# Side-chain swaps in an antibody Fv modelled against citrate lyase acyl carrier protein

The target, citrate lyase acyl carrier protein from Spirochaetota (possibly one domain of it): MEFIKSEAGSLESSDCLVSVEPSENFILEIVSTVDKQFHELIINDIKSTIEKFKNQHGISELPLKVKIEDRGALSFALKARVMTALSRSIKR

The starting binder, an antibody Fv: VH: QVQLQESGPGLVAPSQSLSITCTVSGFSLSNASVNWVRQPPGKGLEWLGMIRYTGSTSYNSALKSRLSISKDNSKSQVFLKMNSLHTDDTARYYCAREDDWYIAYWGQGTTVTVSS VL: DIVLTQSPASLSASVGETVTITCRASGNIRTNLAWYQQKQGKSPQLLVYYAVLRHDGVPSRFSGSGSGTQYSLKINSLQPDDFGSYYCQHHIRRYTFGGGTKLEIK

Co-folded model of the target and the binder:
């Protein structure tokens, strides 16, 4: 399976911008405006979404760099933006 | 369950070549990447290189000229070769499977001693 | 190319104490860092990944923190089984381990 650059979401308040690009190793970068006490929850939401995507497509490893620039997105929006960006990154 | 087991020569003379075989079970080499890591006696962990599920390889830049990693998917085996051995290459050699997030599955390691 | 420097190189502590070990990266690794425990004569075992997430089955007394170039592993209420060596590791471009921290009983 081949991948291309993609994005989903925005840098507006209560949203997040998810950017995806091909990479040799899986790399996750998160930049968030919310308090540090919520960062583990955000990371777990992102991890669960990524693993769901891999399972849905039968992919065992993800050769992508994923960057999330969070401006306070609710959990459901964060997950939706991540899933959308990953889906858009599939070539074809 | 995921298992990895290293098999190596034990004792090798300086200037010779090292060959170690990693035999895996519980997963397919067509779906997973395997790393090689060594640890000299009393010292820390040193990453040597990896072979990706695609067959592409990456190596520790300091050792790249002496290292070769290959695999046979049908035999569930990964191979490490290191040329021009020195006594400093004496170490315990591990193979390990990575997840996207971390290296969770390690073999027991095999000790290789480089000595005359 | 990003080097990890662990400190201290060795540490003595008593059962029940709290200790913190650090890992400094020579460049930004964006929390792509893992911590491993290695007991004498054993293979390394994963404790923490992505700087802050505990691997399944790891006691909550282990906690990771940090960002950018500075990372820490904290061990609360040391148990006898916690003595051994600890390594940090990143996977930006190539995999690199820190030099290790040996935790010994006082």
């Amino acid at each position: 399976m081949e991948f291309i650059k993609s994005e989903a979401g925005s840098l507006e308040s209560s949203d997040c911008l998810v950017s995806v690009e091909p990479s040799e190793n899986f790399i996750l970068e998160i930049v968030s405006t919310v308090d540090k006490q919520f960062h583990e929850l955000i990371i777990n939401d992102i991890k669960s979404t990524i693993e769901k995507f891999k399972n849905q497509h039968g992919i065992s490893e993800l050769p992508l760099k994923v960057k999330i620039e969070d401006r306070g997105a609710l959990s459901f929006a964060l997950k939706a933006r991540v899933m959308t960006a990953l889906s858009r990154s599939i070539k074809r | 369950q995921v298992q990895l087991q290293e098999s190596g020569p034990g004792l090798v003379a300086p200037s010779q070549s090292l060959s170690i075989t990693c035999t895996v079970s519980g997963f397919s080499l067509s779906n997973a990447s395997v790393n090689w890591v060594r640890q000299p006696p009393g010292k820390g962990l040193e990453w040597l290189g990896m072979i990706r599920y695609t067959g592409s390889t990456s190596y520790n830049s300091a050792l790249k000229s002496r290292l070769s990693i290959s695999k046979d998917n049908s035999k569930s085996q990964v191979f490490l070769k290191m040329n021009s051995l020195h006594t400093d290459d004496t170490a315990r050699y591990y193979c390990a499977r990575e997840d996207d997030w971390y290296i969770a599955y390690w073999g027991q390691g095999t000790t290789v001693t480089v000595s005359s | 190319d990003i080097v990890l420097t662990q400190s201290p190189a060795s540490l003595s502590a008593s059962v029940g104490e709290t200790v913190t070990i650090t890992c400094r990266a020579s460049g930004n690794i964006r929390t792509n860092l893992a911590w491993y425990q290695q007991k004498q004569g054993k293979s390394p075992q994963l404790l923490v990944y992505y700087a802050v997430l505990r691997h399944d089955g790891v006691p909550s007394r282990f906690s990771g923190s940090g960002s950018g170039t500075q990372y820490s592993l904290k061990i609360n209420s040391l148990q006898p089984d916690d003595f051994g060596s600890y390594y940090c590791q990143h996977h930006i471009r190539r995999y690199t381990f820190g030099g290790g921290t040996k935790l010994e009983i006082k």

Heavy-chain residues carry the prefix H: and light-chain residues L:, numbered sequentially along each chain rather than by an antibody scheme. Unprefixed residues belong to the target. All structures and binding effects here were model predictions, and experiments might show something different.

The site combined a strand (Ile27 to Val31), a helical face (His39 to Lys54) and loops around Glu24 to Phe26 and Ser60 to Leu62. The light chain lay mainly along the strand and helix, while the heavy chain reached both loops and the end of the helix. Each candidate carried two swaps and was compared with the parent sequence, the best design up to that point.

## H:Asp100Gly/L:Arg93Phe

Predicted binding after H:Asp100Gly/L:Arg93Phe remained comparable, and the parent sequence stayed. In CDR-H3, H:Asp100 had contacted Phe26, Glu61 and Leu62 and formed a salt bridge with Lys54, but it also sat near the like-charged Glu51. Glycine gave up those contacts for a backbone hydrogen bond with Ser60, so lost attraction and relieved repulsion may have balanced. L:Phe93 kept arginine's bond to Asn25, which came from the backbone.

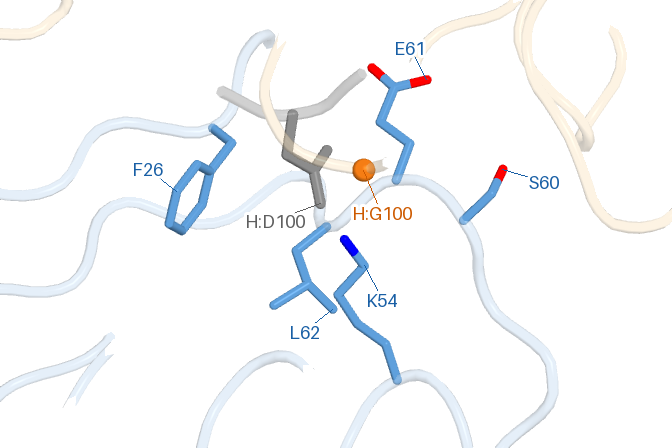
H:Asp100Gly is shown with Phe26, Lys54, Ser60, Glu61 and Leu62, with the old side chain gray, the new one orange and target residues blue. Only one of the repeated predictions is pictured each time, with dashes for its possible hydrogen bonds; the text counts only contacts that most of the models share.

## H:Tyr53Phe/L:Tyr50Gln

When introduced into the binder, H:Tyr53Phe/L:Tyr50Gln was predicted to impair binding severely, and the candidate was dropped. No reliable complex emerged. L:Tyr50 in CDR-L2 had rested against Leu28, Ile30 and Ile43 and hydrogen-bonded to the Leu28 backbone. Glutamine would cover that hydrophobic patch poorly, making it a likelier cause than removing a hydroxyl from H:Tyr53 beside Glu61.

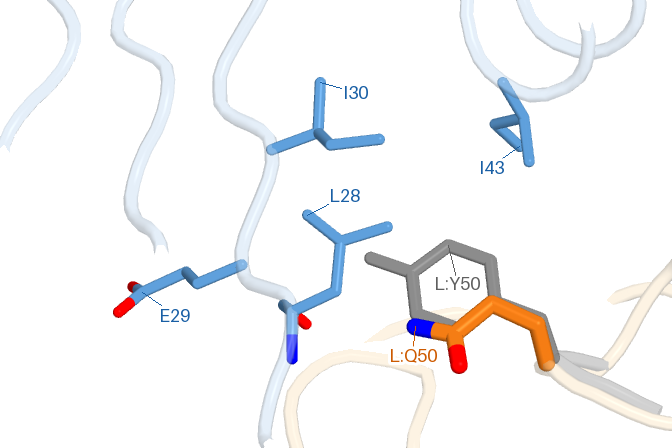
L:Tyr50Gln is laid onto the parent's pose beside Leu28, Glu29, Ile30 and Ile43.

## H:Ser33Pro/L:Tyr49Gly

H:Ser33Pro/L:Tyr49Gly was annotated as affinity-reducing in the prediction and was not kept. H:Ser33 in CDR-H1 had bonded to Glu61 through both backbone and side chain. Proline, with neither an amide hydrogen nor a hydroxyl, merely leaned against it. Glycine removed the framework ring that had covered Lys47, and H:Asp100 lost its hold on Glu61 and Leu62. New backbone bonds elsewhere evidently did not compensate.

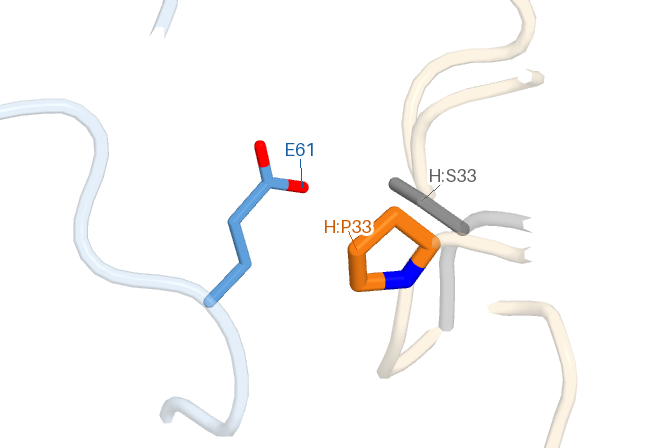
H:Ser33Pro is shown beside Glu61.

## L:Tyr50Asp/L:Leu53Ser

Modelled binding after L:Tyr50Asp/L:Leu53Ser deteriorated sharply, leaving the parent sequence in place. The Fv could not be positioned with confidence. Both original CDR-L2 side chains had touched Ile43, and L:Leu53 had also reached Glu40. Two short polar replacements probably left this surface uncovered, with aspartate adding a charge among nonpolar groups.

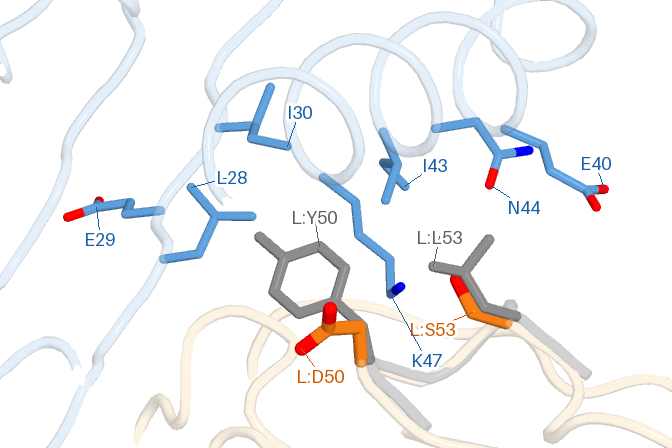
L:Tyr50Asp/L:Leu53Ser is overlaid on the parent's pose near Leu28, Ile30, Glu40 and Ile43.

## H:Trp101Lys/L:His91Thr

Introducing H:Trp101Lys/L:His91Thr was expected to impair binding greatly, and the pair was discarded. No convincing pose remained. H:Trp101 in CDR-H3 had fitted among Phe26, Leu28, Lys47 and Ile50 while hydrogen-bonding to Glu51. Lysine could in principle pair with Glu51, but lacks the broad ring to fill that space. Threonine was also probably too short to reproduce the bond from L:His91 to the Phe26 backbone.

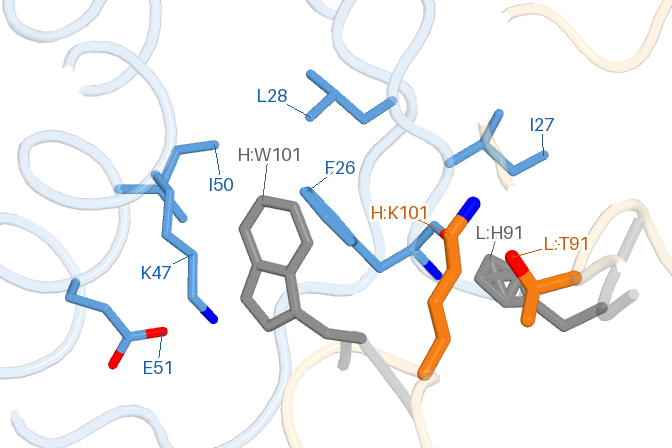
H:Trp101Lys/L:His91Thr is shown with Phe26, Leu28, Lys47, Ile50 and Glu51.

## L:Tyr49His/L:Tyr50Gly

The predicted annotation for L:Tyr49His/L:Tyr50Gly was strongly affinity-reducing, so the parent sequence stood. The modelled complex was unreliable. Histidine offered Lys47 a smaller ring, and glycine left nothing to cover Leu28, Ile30 and Ile43. Three different replacements of L:Tyr50 had now accompanied large losses, which implicated its ring, although it was never swapped alone.

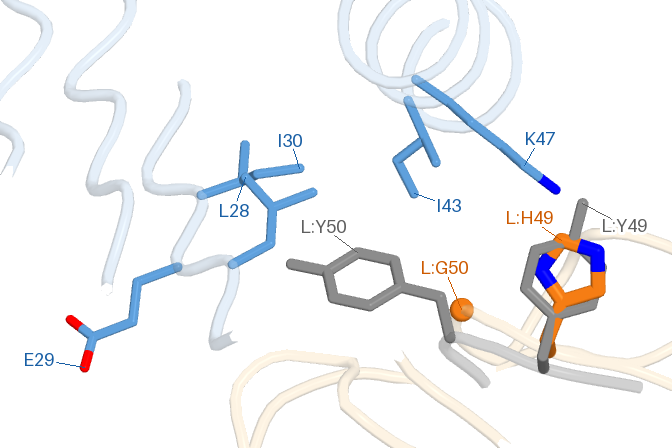
L:Tyr49His/L:Tyr50Gly is shown with Leu28, Ile30, Ile43 and Lys47.

## L:Asn32Arg/L:Arg93Leu

Computed binding after L:Asn32Arg/L:Arg93Leu deteriorated greatly, and neither swap was retained. The binder found no dependable position. L:Asn32 in CDR-L1 had hydrogen-bonded to the Leu28 backbone, close against the strand, where arginine may have been too long. Position L:93 had used only its backbone and had already accepted phenylalanine, so leucine was the less likely cause.

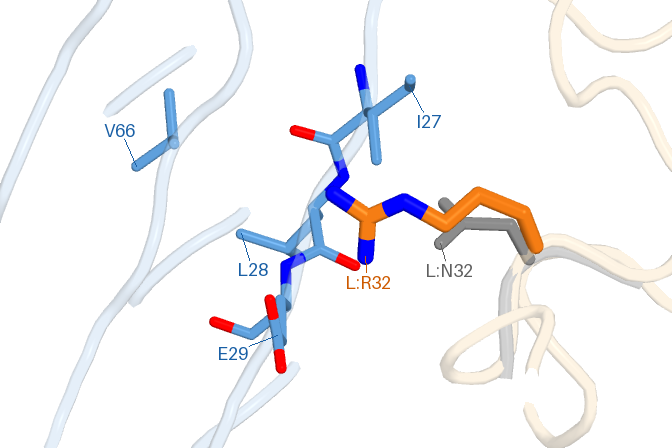
L:Asn32Arg is laid onto the parent's pose near Ile27, Leu28, Glu29 and Val66.

## L:Asn32Lys/L:Leu53Ile

Placed in the binder, L:Asn32Lys/L:Leu53Ile was predicted to impair binding heavily, and the candidate was set aside. Its pose was too uncertain to interpret. Lysine again put a long cation where asparagine had met the strand, consistent with crowding. Isoleucine preserved the hydrophobic character beside Glu40 and Ile43, though its different branching could also have mattered.

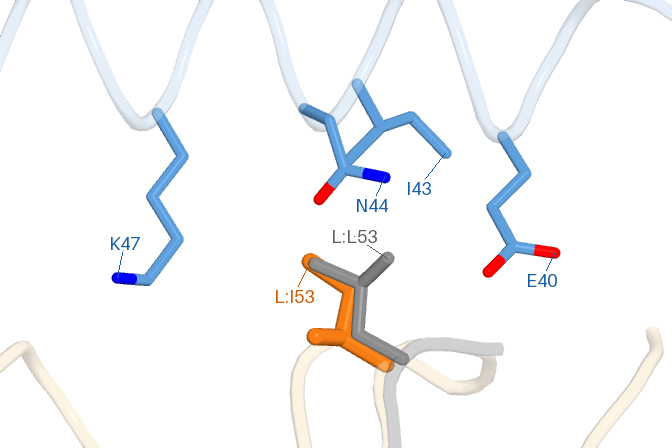
L:Leu53Ile is superimposed on the parent's pose beside Glu40, Ile43, Asn44 and Lys47.

## H:Arg52Ile/L:Ile92Val

H:Arg52Ile/L:Ile92Val was annotated as strongly affinity-reducing in the model and went no further. No trustworthy complex formed. H:Arg52 in CDR-H2 had lain against Glu24 and made a salt bridge with it, which isoleucine could not do. That loss seemed more serious than trimming one carbon from L:Ile92, the CDR-L3 residue touching Ile27.

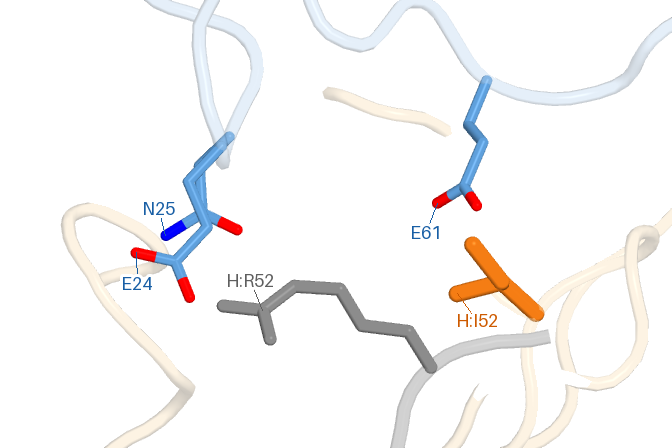
H:Arg52Ile is shown with Glu24, Asn25 and Glu61.

## H:Ala32Ser/L:Arg30Tyr

Predicted binding after H:Ala32Ser/L:Arg30Tyr improved, and this candidate became the parent sequence. L:Arg30 in CDR-L1 had formed a salt bridge with Glu29 but also approached Lys65. Tyrosine still lay against Glu29, and shedding the repulsion may have outweighed losing the bridge. H:Ser32 only grazed Ser60, much as alanine had, while H:Arg52 gained a bond to the Glu24 backbone. The two swaps' contributions could not be separated.

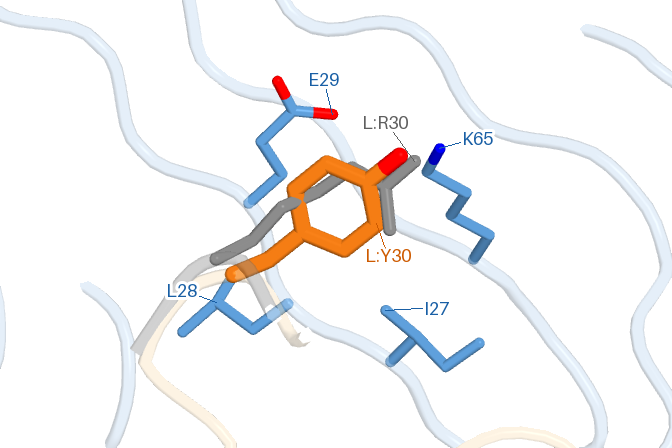
L:Arg30Tyr is shown with Ile27, Leu28, Glu29 and Lys65.

## H:Ser32Asn/L:Asn32Val

When introduced into the new parent, H:Ser32Asn/L:Asn32Val was predicted to impair binding greatly, and it was not adopted. Valine could not make asparagine's bond to the Leu28 backbone and only brushed the strand. The bonds from L:His91 to the Phe26 backbone and from H:Arg52 to the Glu24 backbone also disappeared. H:Asn32 scarcely reached Glu61, although its extra bulk might have disturbed CDR-H1.

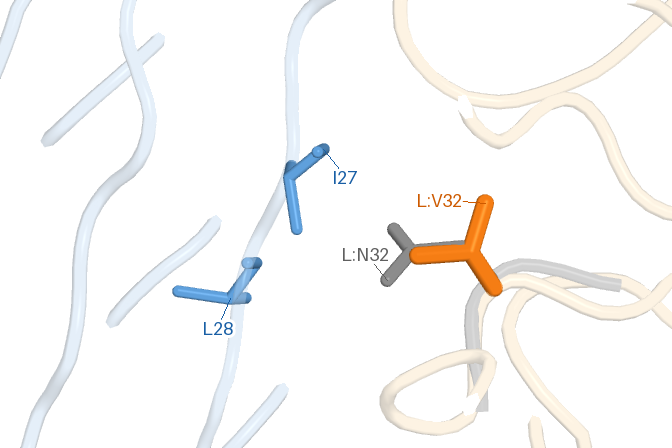
L:Asn32Val is shown beside Ile27 and Leu28.

## H:Asn31Arg/L:Ile92Gly

The computed annotation for H:Asn31Arg/L:Ile92Gly was affinity-enhancing, and both swaps were carried forward. H:Arg31 kept the backbone bond to Ser60 and added packing against it. L:Gly92 gave up the Ile27 contact but bonded to Asn25 through its backbone. Elsewhere, L:Tyr30 reached Val31, H:Trp101 settled against Glu51 and L:Tyr50 lost its bond to Leu28. The gain may therefore have reflected a small resettling of the whole interface.

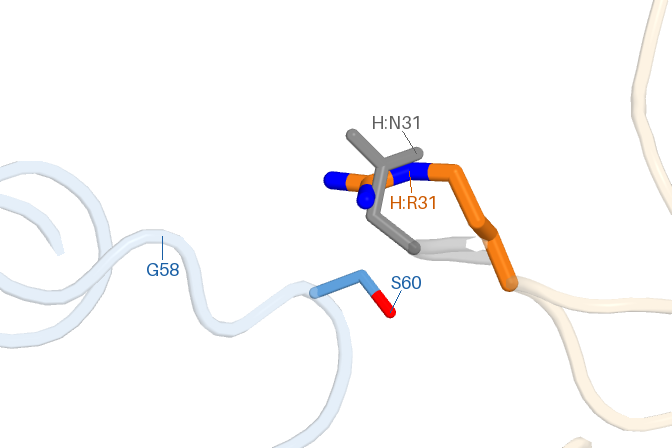
H:Asn31Arg is shown with Gly58 and Ser60.

## H:Tyr53Pro/L:Tyr30Gly

Modelled binding after H:Tyr53Pro/L:Tyr30Gly deteriorated, so the parent sequence was kept. L:Tyr30 had covered Glu29 and Val31 and shared a backbone hydrogen bond with Ile30. Glycine held none of these contacts, suggesting that the ring had helped seat its loop on the strand. H:Pro53 still touched Glu61, though it may have strained CDR-H2.

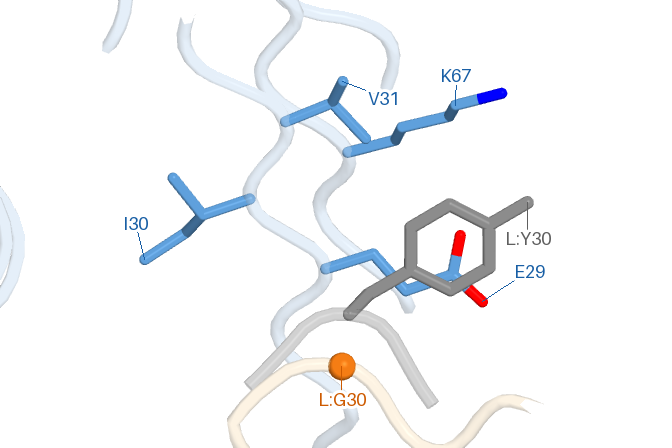
L:Tyr30Gly is shown with Glu29, Ile30, Val31 and Lys67.

## L:Thr31Val/L:Tyr95Thr

Introducing L:Thr31Val/L:Tyr95Thr was predicted to improve binding, making this the new parent sequence. L:Thr31 had only skimmed Ile30. Valine, similar in shape but with a methyl replacing the hydroxyl, nestled against that hydrophobic side chain. L:Tyr95 had made marginal contact with Asn25 and threonine made no persistent contact, so the valine offered the more visible explanation, though it was not tested alone.

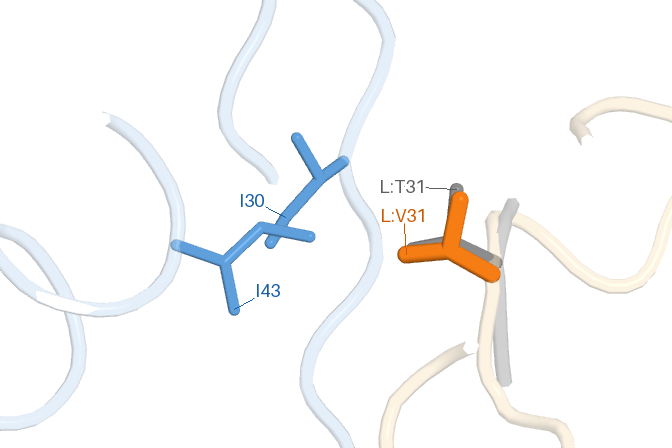
L:Thr31Val is shown with Ile30 and Ile43.

## L:Val31Leu/L:Asn32Val

L:Val31Leu/L:Asn32Val was annotated as roughly affinity-neutral in the prediction, and the parent sequence stayed. Leucine reached Ile43 as well as Ile30, and L:Tyr50 regained its bond to Leu28, without a net benefit. L:Asn32 had by now lost its own Leu28 bond, which may explain why valine was tolerated here. Alternatively, the earlier loss with this swap may have come from H:Ser32Asn.

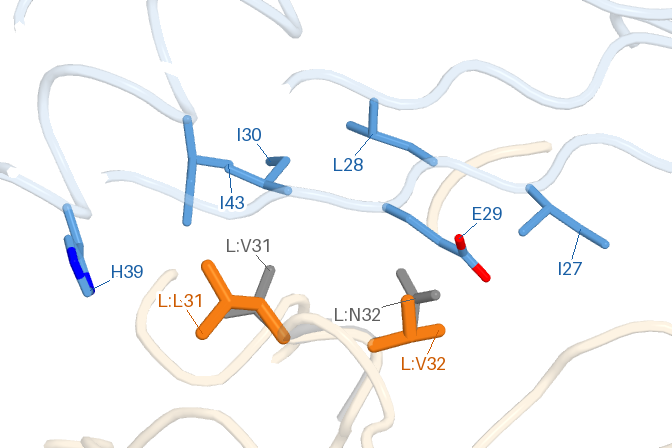
L:Val31Leu/L:Asn32Val is shown with Leu28, Ile30, His39 and Ile43.

## L:Tyr30Arg/L:Leu53Lys

Expected binding after L:Tyr30Arg/L:Leu53Lys deteriorated sharply, and the pair was rejected. The model offered no credible pose. Arginine removed the ring from Glu29 and Val31, while lysine replaced the hydrophobic partner of Ile43 with a charged one. Because the starting design had been placed successfully with L:Arg30, the reversion alone seemed unlikely to explain so large a loss.

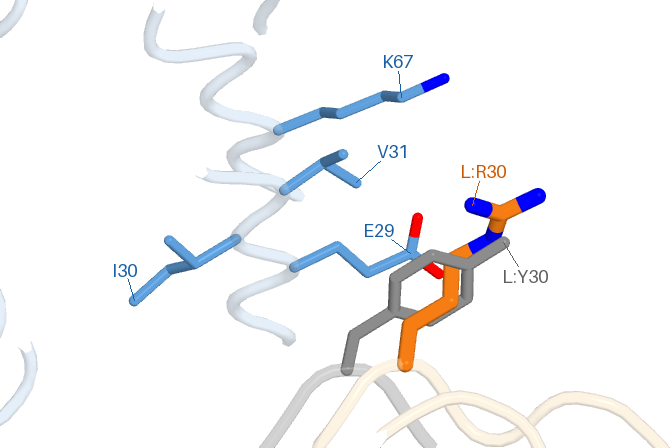
L:Tyr30Arg is shown with Glu29, Ile30, Val31 and Lys67.

## H:Glu98Tyr/L:Tyr49Phe

When introduced into the binder, H:Glu98Tyr/L:Tyr49Phe had little predicted effect on binding and was not carried forward. L:Phe49 lost tyrosine's hydrogen bond to Lys47 but still lay against it. Together with the earlier glycine result, this suggested that the ring mattered more than the hydroxyl. Position H:98 stayed at the fringe near Glu61 with either side chain.

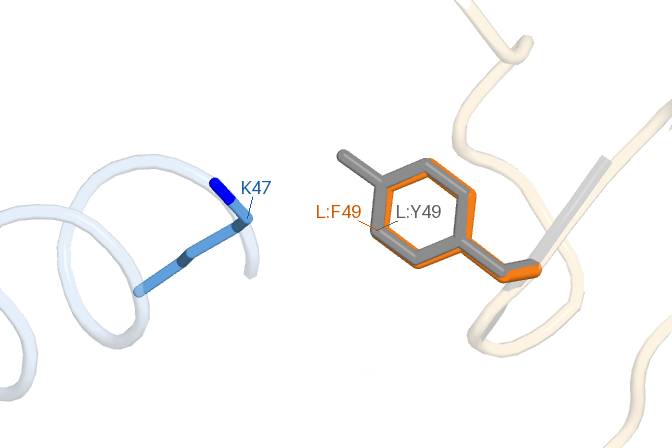
L:Tyr49Phe is shown beside Lys47.

## L:Asn32Asp/L:Gly92Arg

The modelled annotation for L:Asn32Asp/L:Gly92Arg was about affinity-neutral, leaving the parent sequence unchanged. L:Gly92 had only light contact with Asn25 in this parent. Arginine bonded to Asn25 through its backbone, lay along Ile27 and formed a salt bridge with Glu29, while L:Asp32 just brushed Leu28. The contacts did not explain why these additions brought no gain.

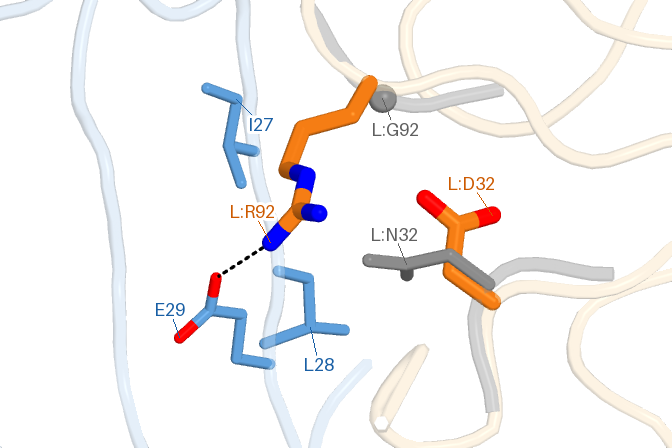
L:Asn32Asp/L:Gly92Arg is shown with Ile27, Leu28 and Glu29.

## The resulting design and what the target wants

The best design overall came from the L:Thr31Val/L:Tyr95Thr candidate and carried H:Asn31Arg/H:Ala32Ser/L:Arg30Tyr/L:Thr31Val/L:Ile92Gly/L:Tyr95Thr relative to the start. It was predicted to bind far better than the starting Fv, with a confidently modelled interface.

Its sequence: VH: QVQLQESGPGLVAPSQSLSITCTVSGFSLSRSSVNWVRQPPGKGLEWLGMIRYTGSTSYNSALKSRLSISKDNSKSQVFLKMNSLHTDDTARYYCAREDDWYIAYWGQGTTVTVSS VL: DIVLTQSPASLSASVGETVTITCRASGNIYVNLAWYQQKQGKSPQLLVYYAVLRHDGVPSRFSGSGSGTQYSLKINSLQPDDFGSYYCQHHGRRTTFGGGTKLEIK

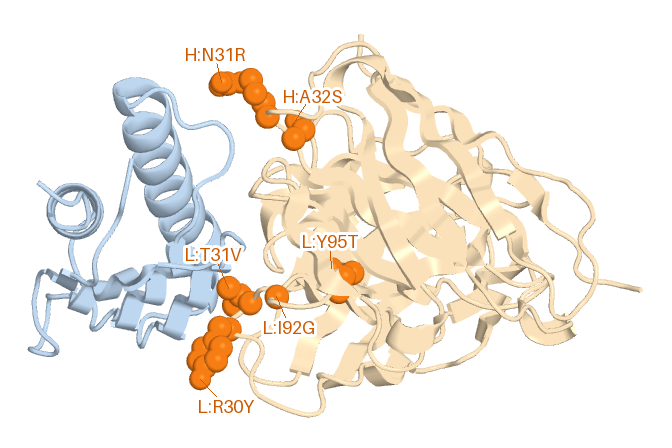
The whole final complex is shown with the target pale blue, the binder pale orange and the side chains that differ from the start as orange spheres.

Because swaps always came in pairs, each position's preference remained an inference. The predictions favored hydrophobic cover between the strand and helix: tryptophan at H:101 among Phe26, Leu28 and Ile50, tyrosine at L:50 over Leu28, and leucine at L:53 against Ile43. Beside these, they favored an aromatic ring at L:49 against Lys47, tyrosine at L:30 over Glu29 and Val31, and valine or leucine at L:31 against Ile30.

At the target's loops, the predictions favored polar partners: arginine at H:52 for Glu24, serine at H:33 for Glu61, and arginine at H:31 along Ser60. Positions H:98, H:100, L:92 and L:93 appeared more tolerant.

The changes to avoid, according to the predictions, were small or charged replacements in the hydrophobic core, long cations at L:32, proline at H:33, and glycine in place of the rings at L:30, L:49 or L:50. Extra salt bridges did not reliably help. The favored designs kept the nonpolar surface covered and the existing partners of Glu24 and Glu61 in place.